Student: The site on this bacterial nucleotidyltransferase domain-containing protein mixes greasy side chains with aspartates and arginines. How does a binder cover the nonpolar parts while giving the charged groups suitable partners?

The target reads: MSFTEAFRALNGLKRRKVIRDYVVIGAVAATNYMEPVFTEDIDVVILVDTDEEYRSTFTAISRQAEAQDGMHQVLGGVPVQLFPSTIMPLYRDTLEGARLVRLGNLRVKFASAEHLILLYLLAFRERDQLRVRFLLGDINEDRLQRLLERFDDEENTLAGRLQGLRGTSVPRESEMAPPQGEDEPLA

The starting minibinder, 64 residues long, reads: MALTPEERAELEEILAQMDPEDAEAVREIVATPLGNPRRMLNFLRRNPNSPGPTSAYIQSYRIR

In silico complex, binder last:
Amino acid sequence: MSFTEAFRALNGLKRRKVIRDYVVIGAVAATNYMEPVFTEDIDVVILVDTDEEYRSTFTAISRQAEAQDGMHQVLGGVPVQLFPSTIMPLYRDTLEGARLVRLGNLRVKFASAEHLILLYLLAFRERDQLRVRFLLGDINEDRLQRLLERFDDEENTLAGRLQGLRGTSVPRESEMAPPQGEDEPLA
Amino acid sequence: MALTPEERAELEEILAQMDPEDAEAVREIVATPLGNPRRMLNFLRRNPNSPGPTSAYIQSYRIR
Repeated sequence: MSFTEAFRALNGLKRRKVIRDYVVIGAVAATNYMEPVFTEDIDVVILVDTDEEYRSTFTAISRQAEAQDGMHQVLGGVPVQLFPSTIMPLYRDTLEGARLVRLGNLRVKFASAEHLILLYLLAFRERDQLRVRFLLGDINEDRLQRLLERFDDEENTLAGRLQGLRGTSVPRESEMAPPQGEDEPLA
Repeated sequence: MALTPEERAELEEILAQMDPEDAEAVREIVATPLGNPRRMLNFLRRNPNSPGPTSAYIQSYRIR
């Protein structure tokens, strides 16, 4: 079984302008980089600019979905969780940095391994930590560090979590007295 | 940014009226520095009894 009909339904919503854009995240996206894990659901970030737009978009999707299953919209026979891009800047960047993958005649955006790592470092449950360890086998280290610099908090929570999973602690450059005037990420 | 004691009290009043699973998720989210507790409180003020979109919003802080 594949999720093809769900992606066809999501692409249809985009074509009809019910949604502006979306990116696949979570366990389904992770299968591009690691052994498949069982999941019955699809997680997607949808592009919205405000929490109110999220609410109106959620309602518009509900009118076209096959059913609602709690918080999930059933599309193409699959429960889909809709994540608003407004939760934090990382969610929108996941869409902007997505990989476009061809699935037969469909084109679907999937989160990069590096973005997935940050998203799992945010959630940081025991299962998420295991997924980070697997994803680390298929990453560009410089891209990962640049994402941490852009999206970590001032306490370096995500970097600290990552170093704990690797078993070593390394100061970030932002924790040293950095030179002023270089291109620093905006919050 | 952490909620003030007054904001925390208001949040607990809201949580008492919602699905216990969602209420517990909110407590976990607002307890972390990476959560946005004031944004969460503002969202809940506007949507206290809207279980579909409200639950989906709350659960969007944690991917699966």

Tutor: It begins with its fourth helix and tail lying along the target, supported by its third helix and a loop. All structures here are computed, and so are the effects on binding drawn from them; nothing is measured.

Student: Binder G52, in the fourth helix, just grazes target F58 and M71. What does G52F do?

Tutor: Predicted affinity falls sharply, and the variant has no reliable pose. There may be no room for a ring here, or the start of the helix may need glycine's flexibility.

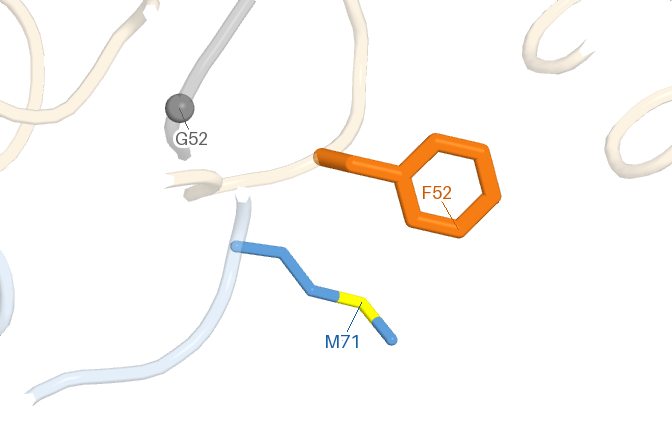
G52F laid onto the earlier pose near target M71, with the old side chain gray, the new one orange and target residues blue. Throughout, dashed lines are the polar contacts of just the one model drawn; some don't hold up in repeat predictions, and the text doesn't count them.

Student: Next door, binder P53 rests against target F58. What about P53F?

Tutor: This is a better predicted binder and becomes the running best. The phenylalanine keeps target F58 and adds Y54 and R55. Its broad ring probably covers those aromatic side chains and the arginine's hydrocarbon stem more fully than proline can.

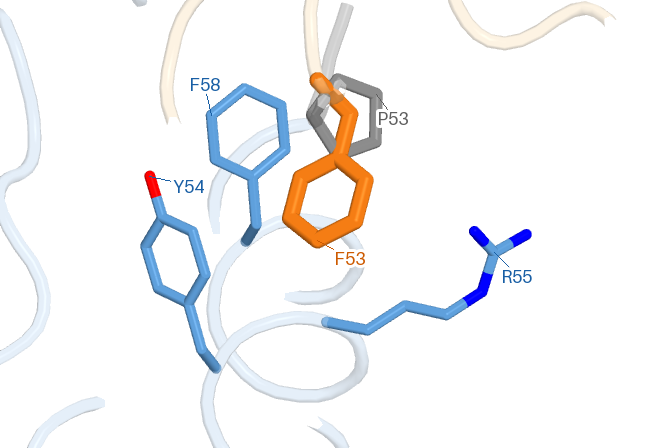
P53F with target Y54, R55 and F58.

Student: Binder A56 touches target F58 and M71, while binder Y61 touches target I87. What if A56Y and Y61R come together?

Tutor: The variant is far less likely to bind, by the model, and cannot be placed with confidence. Tyrosine could crowd the alanine's space, or arginine could put charge against a greasy residue; the pair doesn't tell us which.

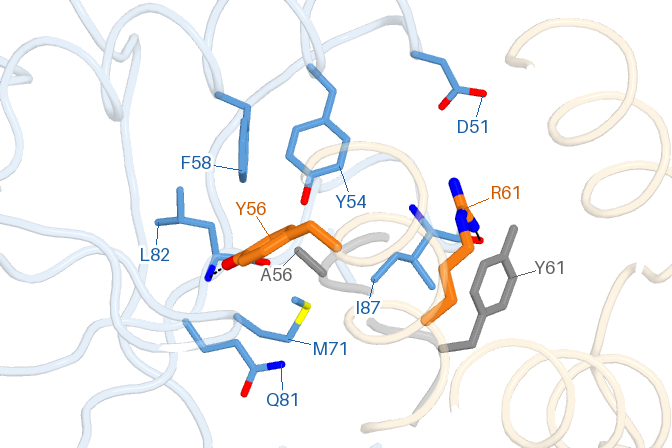
A56Y and Y61R with target D51, Y54, F58, M71, Q81, L82 and I87.

Student: And Y61I alone, replacing the binder tyrosine that lies on target I87?

Tutor: It is expected to reduce affinity greatly. The isoleucine touches target P84 and I87, but binder A56 loses target F58 and M71, and binder Y57 loses target I87. The tyrosine may help seat the whole helix.

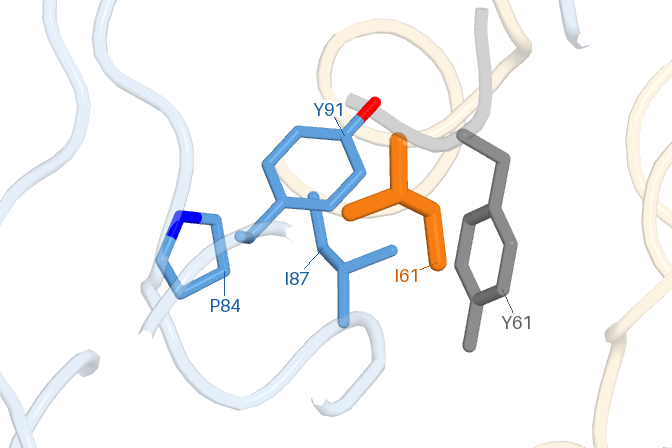
Y61I with target P84, I87 and Y91.

Student: Binder F53 covers target Y54, R55 and F58. In the tail, binder I63 sits against target I25, F83 and L119. How do F53V and I63E fare together?

Tutor: They are computed to be strongly unfavorable, with no dependable pose. Valine offers less surface than the ring, and glutamate would bring charge into a hydrophobic pocket. Either could be responsible.

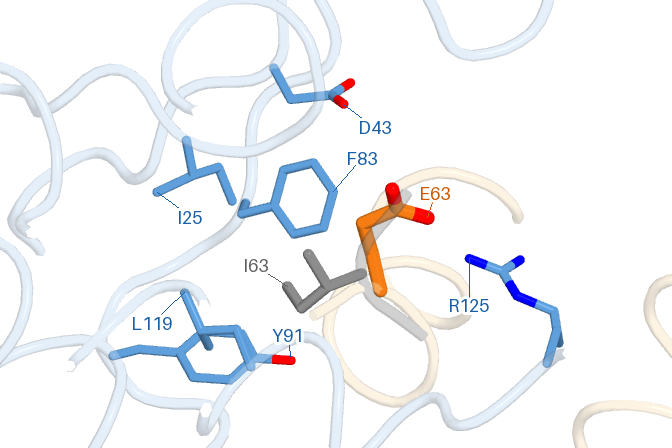
I63E, from the paired variant laid onto the earlier pose, with target I25, D43, F83, Y91, L119 and R125.

Student: Suppose I63V shortens the binder residue in that pocket, while S55R replaces a binder serine that skims target M71?

Tutor: Predicted affinity is about the same, so the running best stands. The arginine lies on target M71, which binder A56 lets go, and the valine touches target I25, L119 and Y120. Both mutations could be neutral, or their effects could cancel.

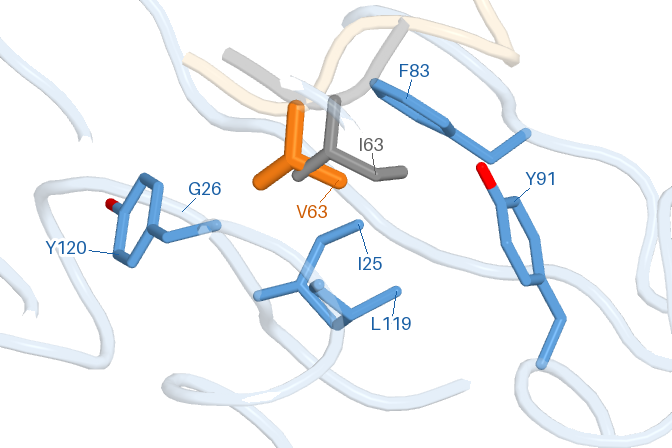
I63V, from the paired variant, with target I25, G26, F83, Y91, L119 and Y120.

Student: What about F53K, putting lysine where the binder's ring meets target Y54, R55 and F58?

Tutor: That makes a much poorer predicted binder. The pose shifts, with the lysine touching target I87 and forming a salt bridge to target D51. Binder R39 loses its own bridge to D51 and its hydrogen bonds to target T86. The new ion pair seems merely to replace an old one, at the cost of the aromatic packing.

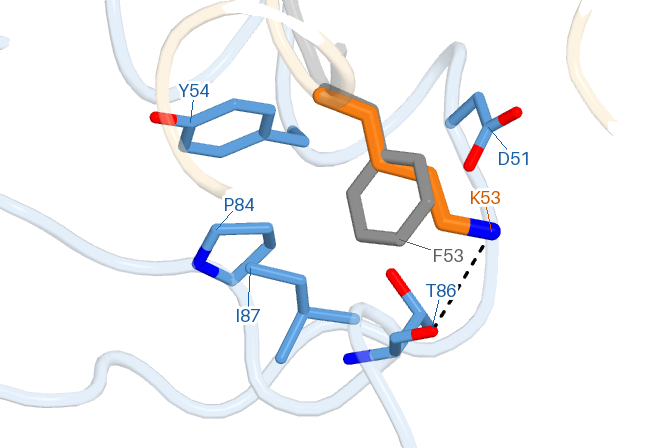
F53K, with the old binder laid onto the new pose, near target D51, Y54, P84, T86 and I87.

Student: The binder's terminal R64 hydrogen-bonds to target Q81 and, through its backbone, to target Y120. What happens with R64N?

Tutor: Predicted affinity drops steeply. Asparagine makes only glancing contacts, including target D43 and D128, and binder Y57 and S60 come away from target I87. It is polar, but perhaps too short to anchor the tail.

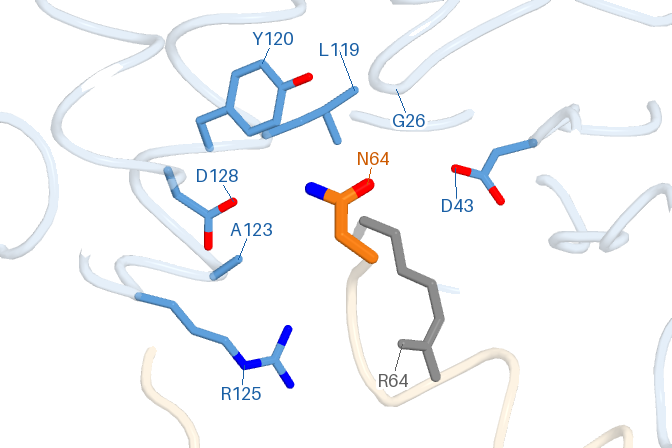
R64N with target G26, D43, L119, Y120, A123, R125 and D128.

Student: Then R64L, a nonpolar replacement for the binder arginine bonded to target Q81?

Tutor: This too is computed to be highly unfavorable. Leucine only brushes target F83, A123 and R125, and the same helix contacts with I87 disappear. Both replacements suggest a need for arginine's combination of reach, charge and hydrogen-bond donors.

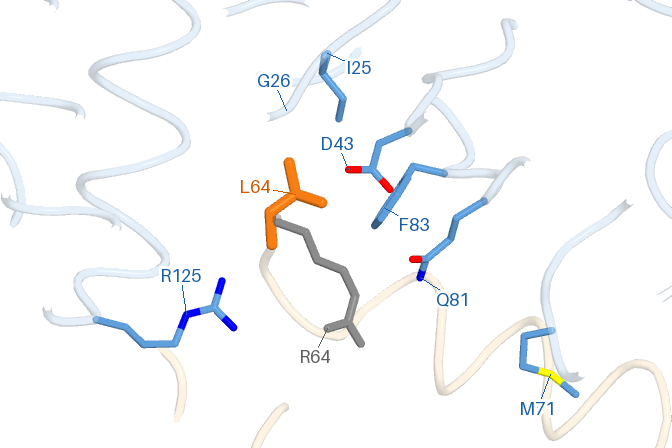
R64L with target I25, G26, D43, M71, Q81, F83 and R125.

Student: Binder Y57, in the middle of the fourth helix, lies against target D51, Y54, P84 and I87. How does Y57K do?

Tutor: By the model, it is much less likely to bind, and no trustworthy pose emerges. Lysine could in principle pair with D51, but its slender chain is probably a poor substitute for a ring among the other residues.

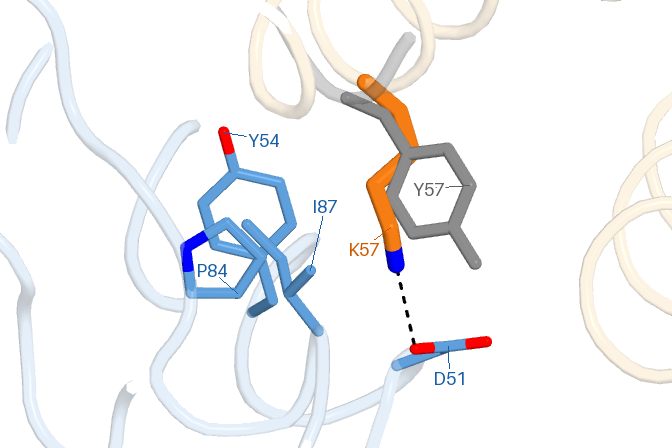
Y57K with target D51, Y54, P84 and I87.

Student: Binder L34, in a loop, touches target L122. What if L34I is combined with F53P, which restores proline at the binder's contact with target Y54, R55 and F58?

Tutor: The pair is expected to reduce affinity substantially. Isoleucine reaches target L122, D152, D153 and L158, while proline keeps only target F58. Undoing the earlier gain plausibly contributes, but the isoleucine's own effect isn't isolated.

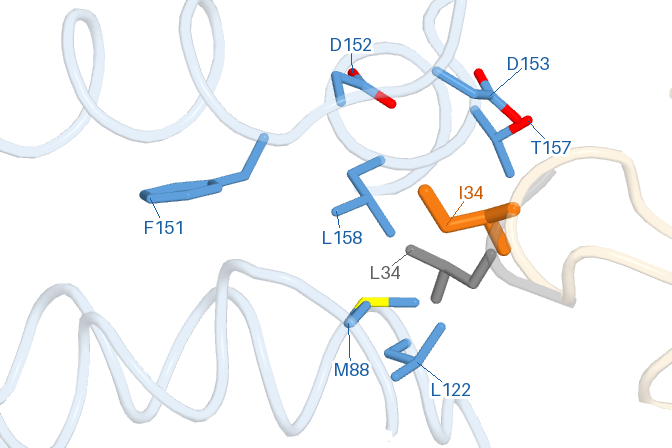
L34I, with the old binder laid onto the paired variant's pose, near target M88, L122, F151, D152, D153, T157 and L158.

Student: What does Y57A do to the binder's hold on target D51, Y54, P84 and I87?

Tutor: Predicted affinity falls a long way, again without a credible pose. Alanine adds no charge and suits a helix, so this result and the lysine's both point to the missing tyrosine as the cause.

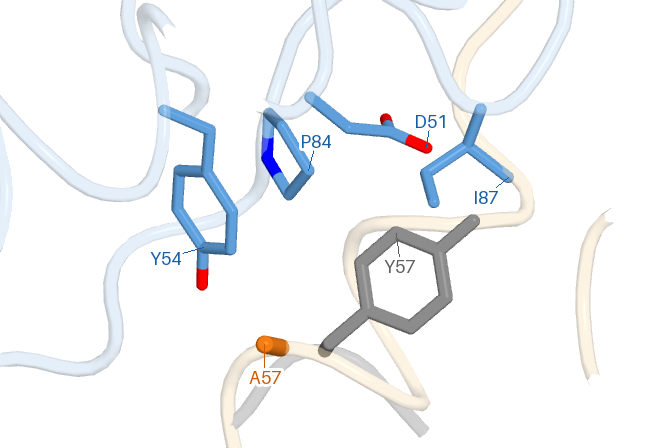
Y57A laid onto the earlier pose, with target D51, Y54, P84 and I87.

Student: And I63V by itself, where the binder's isoleucine meets target I25, F83 and L119?

Tutor: It is more likely to bind, by the model, and joins P53F in the running best. Valine keeps target I25 and L119 and trades F83 for Y120, while the backbone of binder R64 gains a hydrogen bond to target D43. The smaller side chain may let the tail settle more comfortably. It also suggests that S55R offset this benefit earlier.

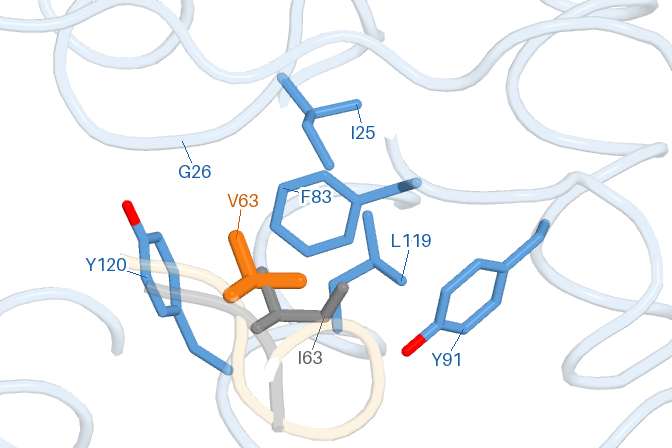
I63V with target I25, G26, F83, Y91, L119 and Y120.

Student: Back in the loop, binder P33 touches target E155. What comes of P33F?

Tutor: It is a poorer predicted binder. The ring settles on target L122, D153, T157 and L158, but binder L34 loses D153, T157 and L158. The neighbors appear to compete for one patch, and removing proline may also loosen the loop.

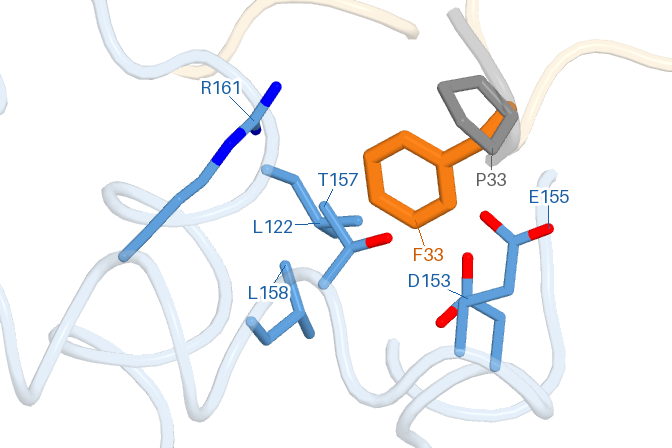
P33F with target L122, D153, E155, T157, L158 and R161.

Student: Binder I29, in the second helix, has no consistent target contact, while binder L34 covers target L122, D153, T157 and L158. What about I29F with L34S?

Tutor: Together they are computed to be very unfavorable. The phenylalanine reaches target I87, but binder Y61 loses that contact, and the serine only skims target M88, F151, D152 and D153. Lost hydrophobic cover and an intruding ring are both plausible causes.

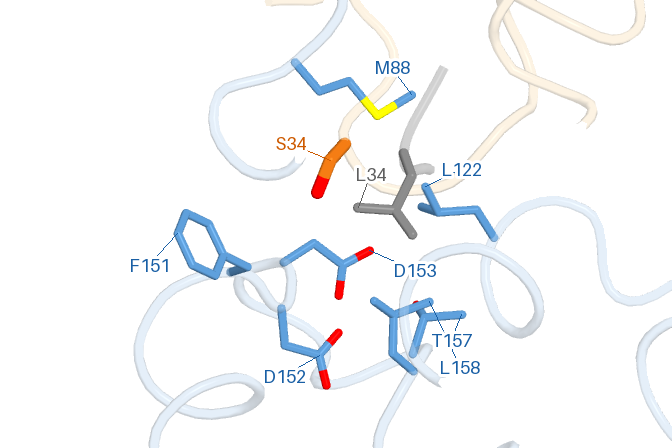
L34S, from the paired variant, with target M88, L122, F151, D152, D153, T157 and L158.

Student: How about L34F at that same patch of the target, along with N49G at a binder loop position with no lasting target contact?

Tutor: Predicted affinity rises, and both mutations enter the running best. Phenylalanine touches the same target residues as leucine, and glycine stays clear of the target, so the contacts alone don't explain the gain. The ring may fill the patch better, or glycine may ease the turn into the fourth helix.

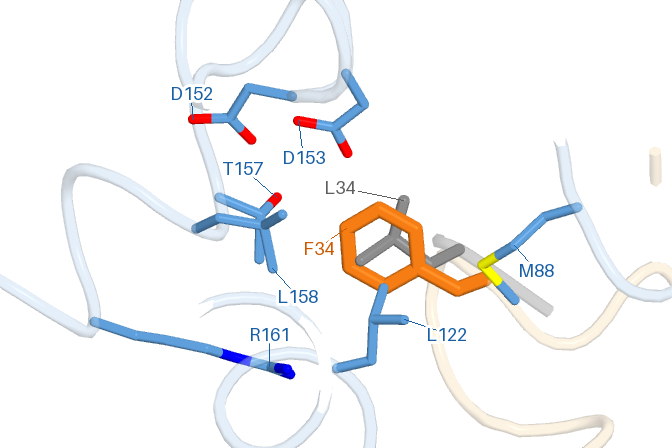
L34F, from the paired variant, with target M88, L122, D152, D153, T157, L158 and R161.

Student: Which design is best overall?

Tutor: That last one, carrying L34F, N49G, P53F and I63V. It is a far better predicted binder than the start, with a confidently modelled interface.

Its sequence is: MALTPEERAELEEILAQMDPEDAEAVREIVATPFGNPRRMLNFLRRNPGSPGFTSAYIQSYRVR

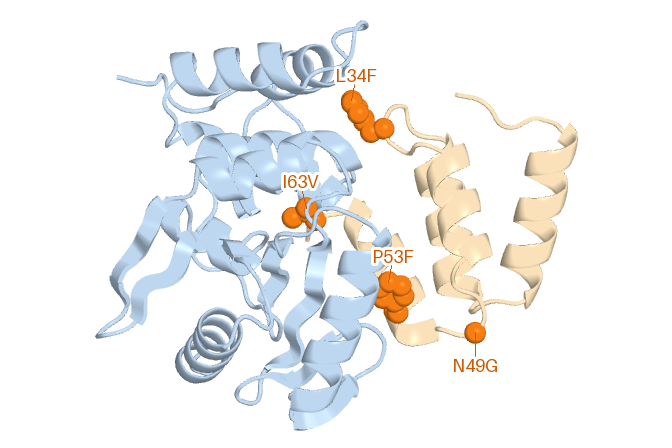
The whole final complex, with the target pale blue, the binder pale orange and the side chains that differ from the start as orange spheres.

Student: So what does this target want from a binder?

Tutor: The predictions favor aromatic residues along the binder's fourth helix: F53 over target Y54, R55 and F58, Y57 against target Y54 and I87, and Y61 on target I87. They favor a compact hydrophobic residue at binder 63, with valine ahead of isoleucine beside target I25, L119 and Y120. At binder 34 they lean toward a large hydrophobic residue on target L122 and L158, though that position only ever changes alongside another.

Among the polar contacts, they favor keeping binder R64 for its reach to target Q81. Binder R39 also stays paired with target D51, although it is never mutated.

They argue against a ring at binder 52, lysine or alanine in place of Y57, and shorter, uncharged replacements for R64. They also discourage new contacts that displace existing ones, as with lysine at binder 53 or phenylalanine at binder 33.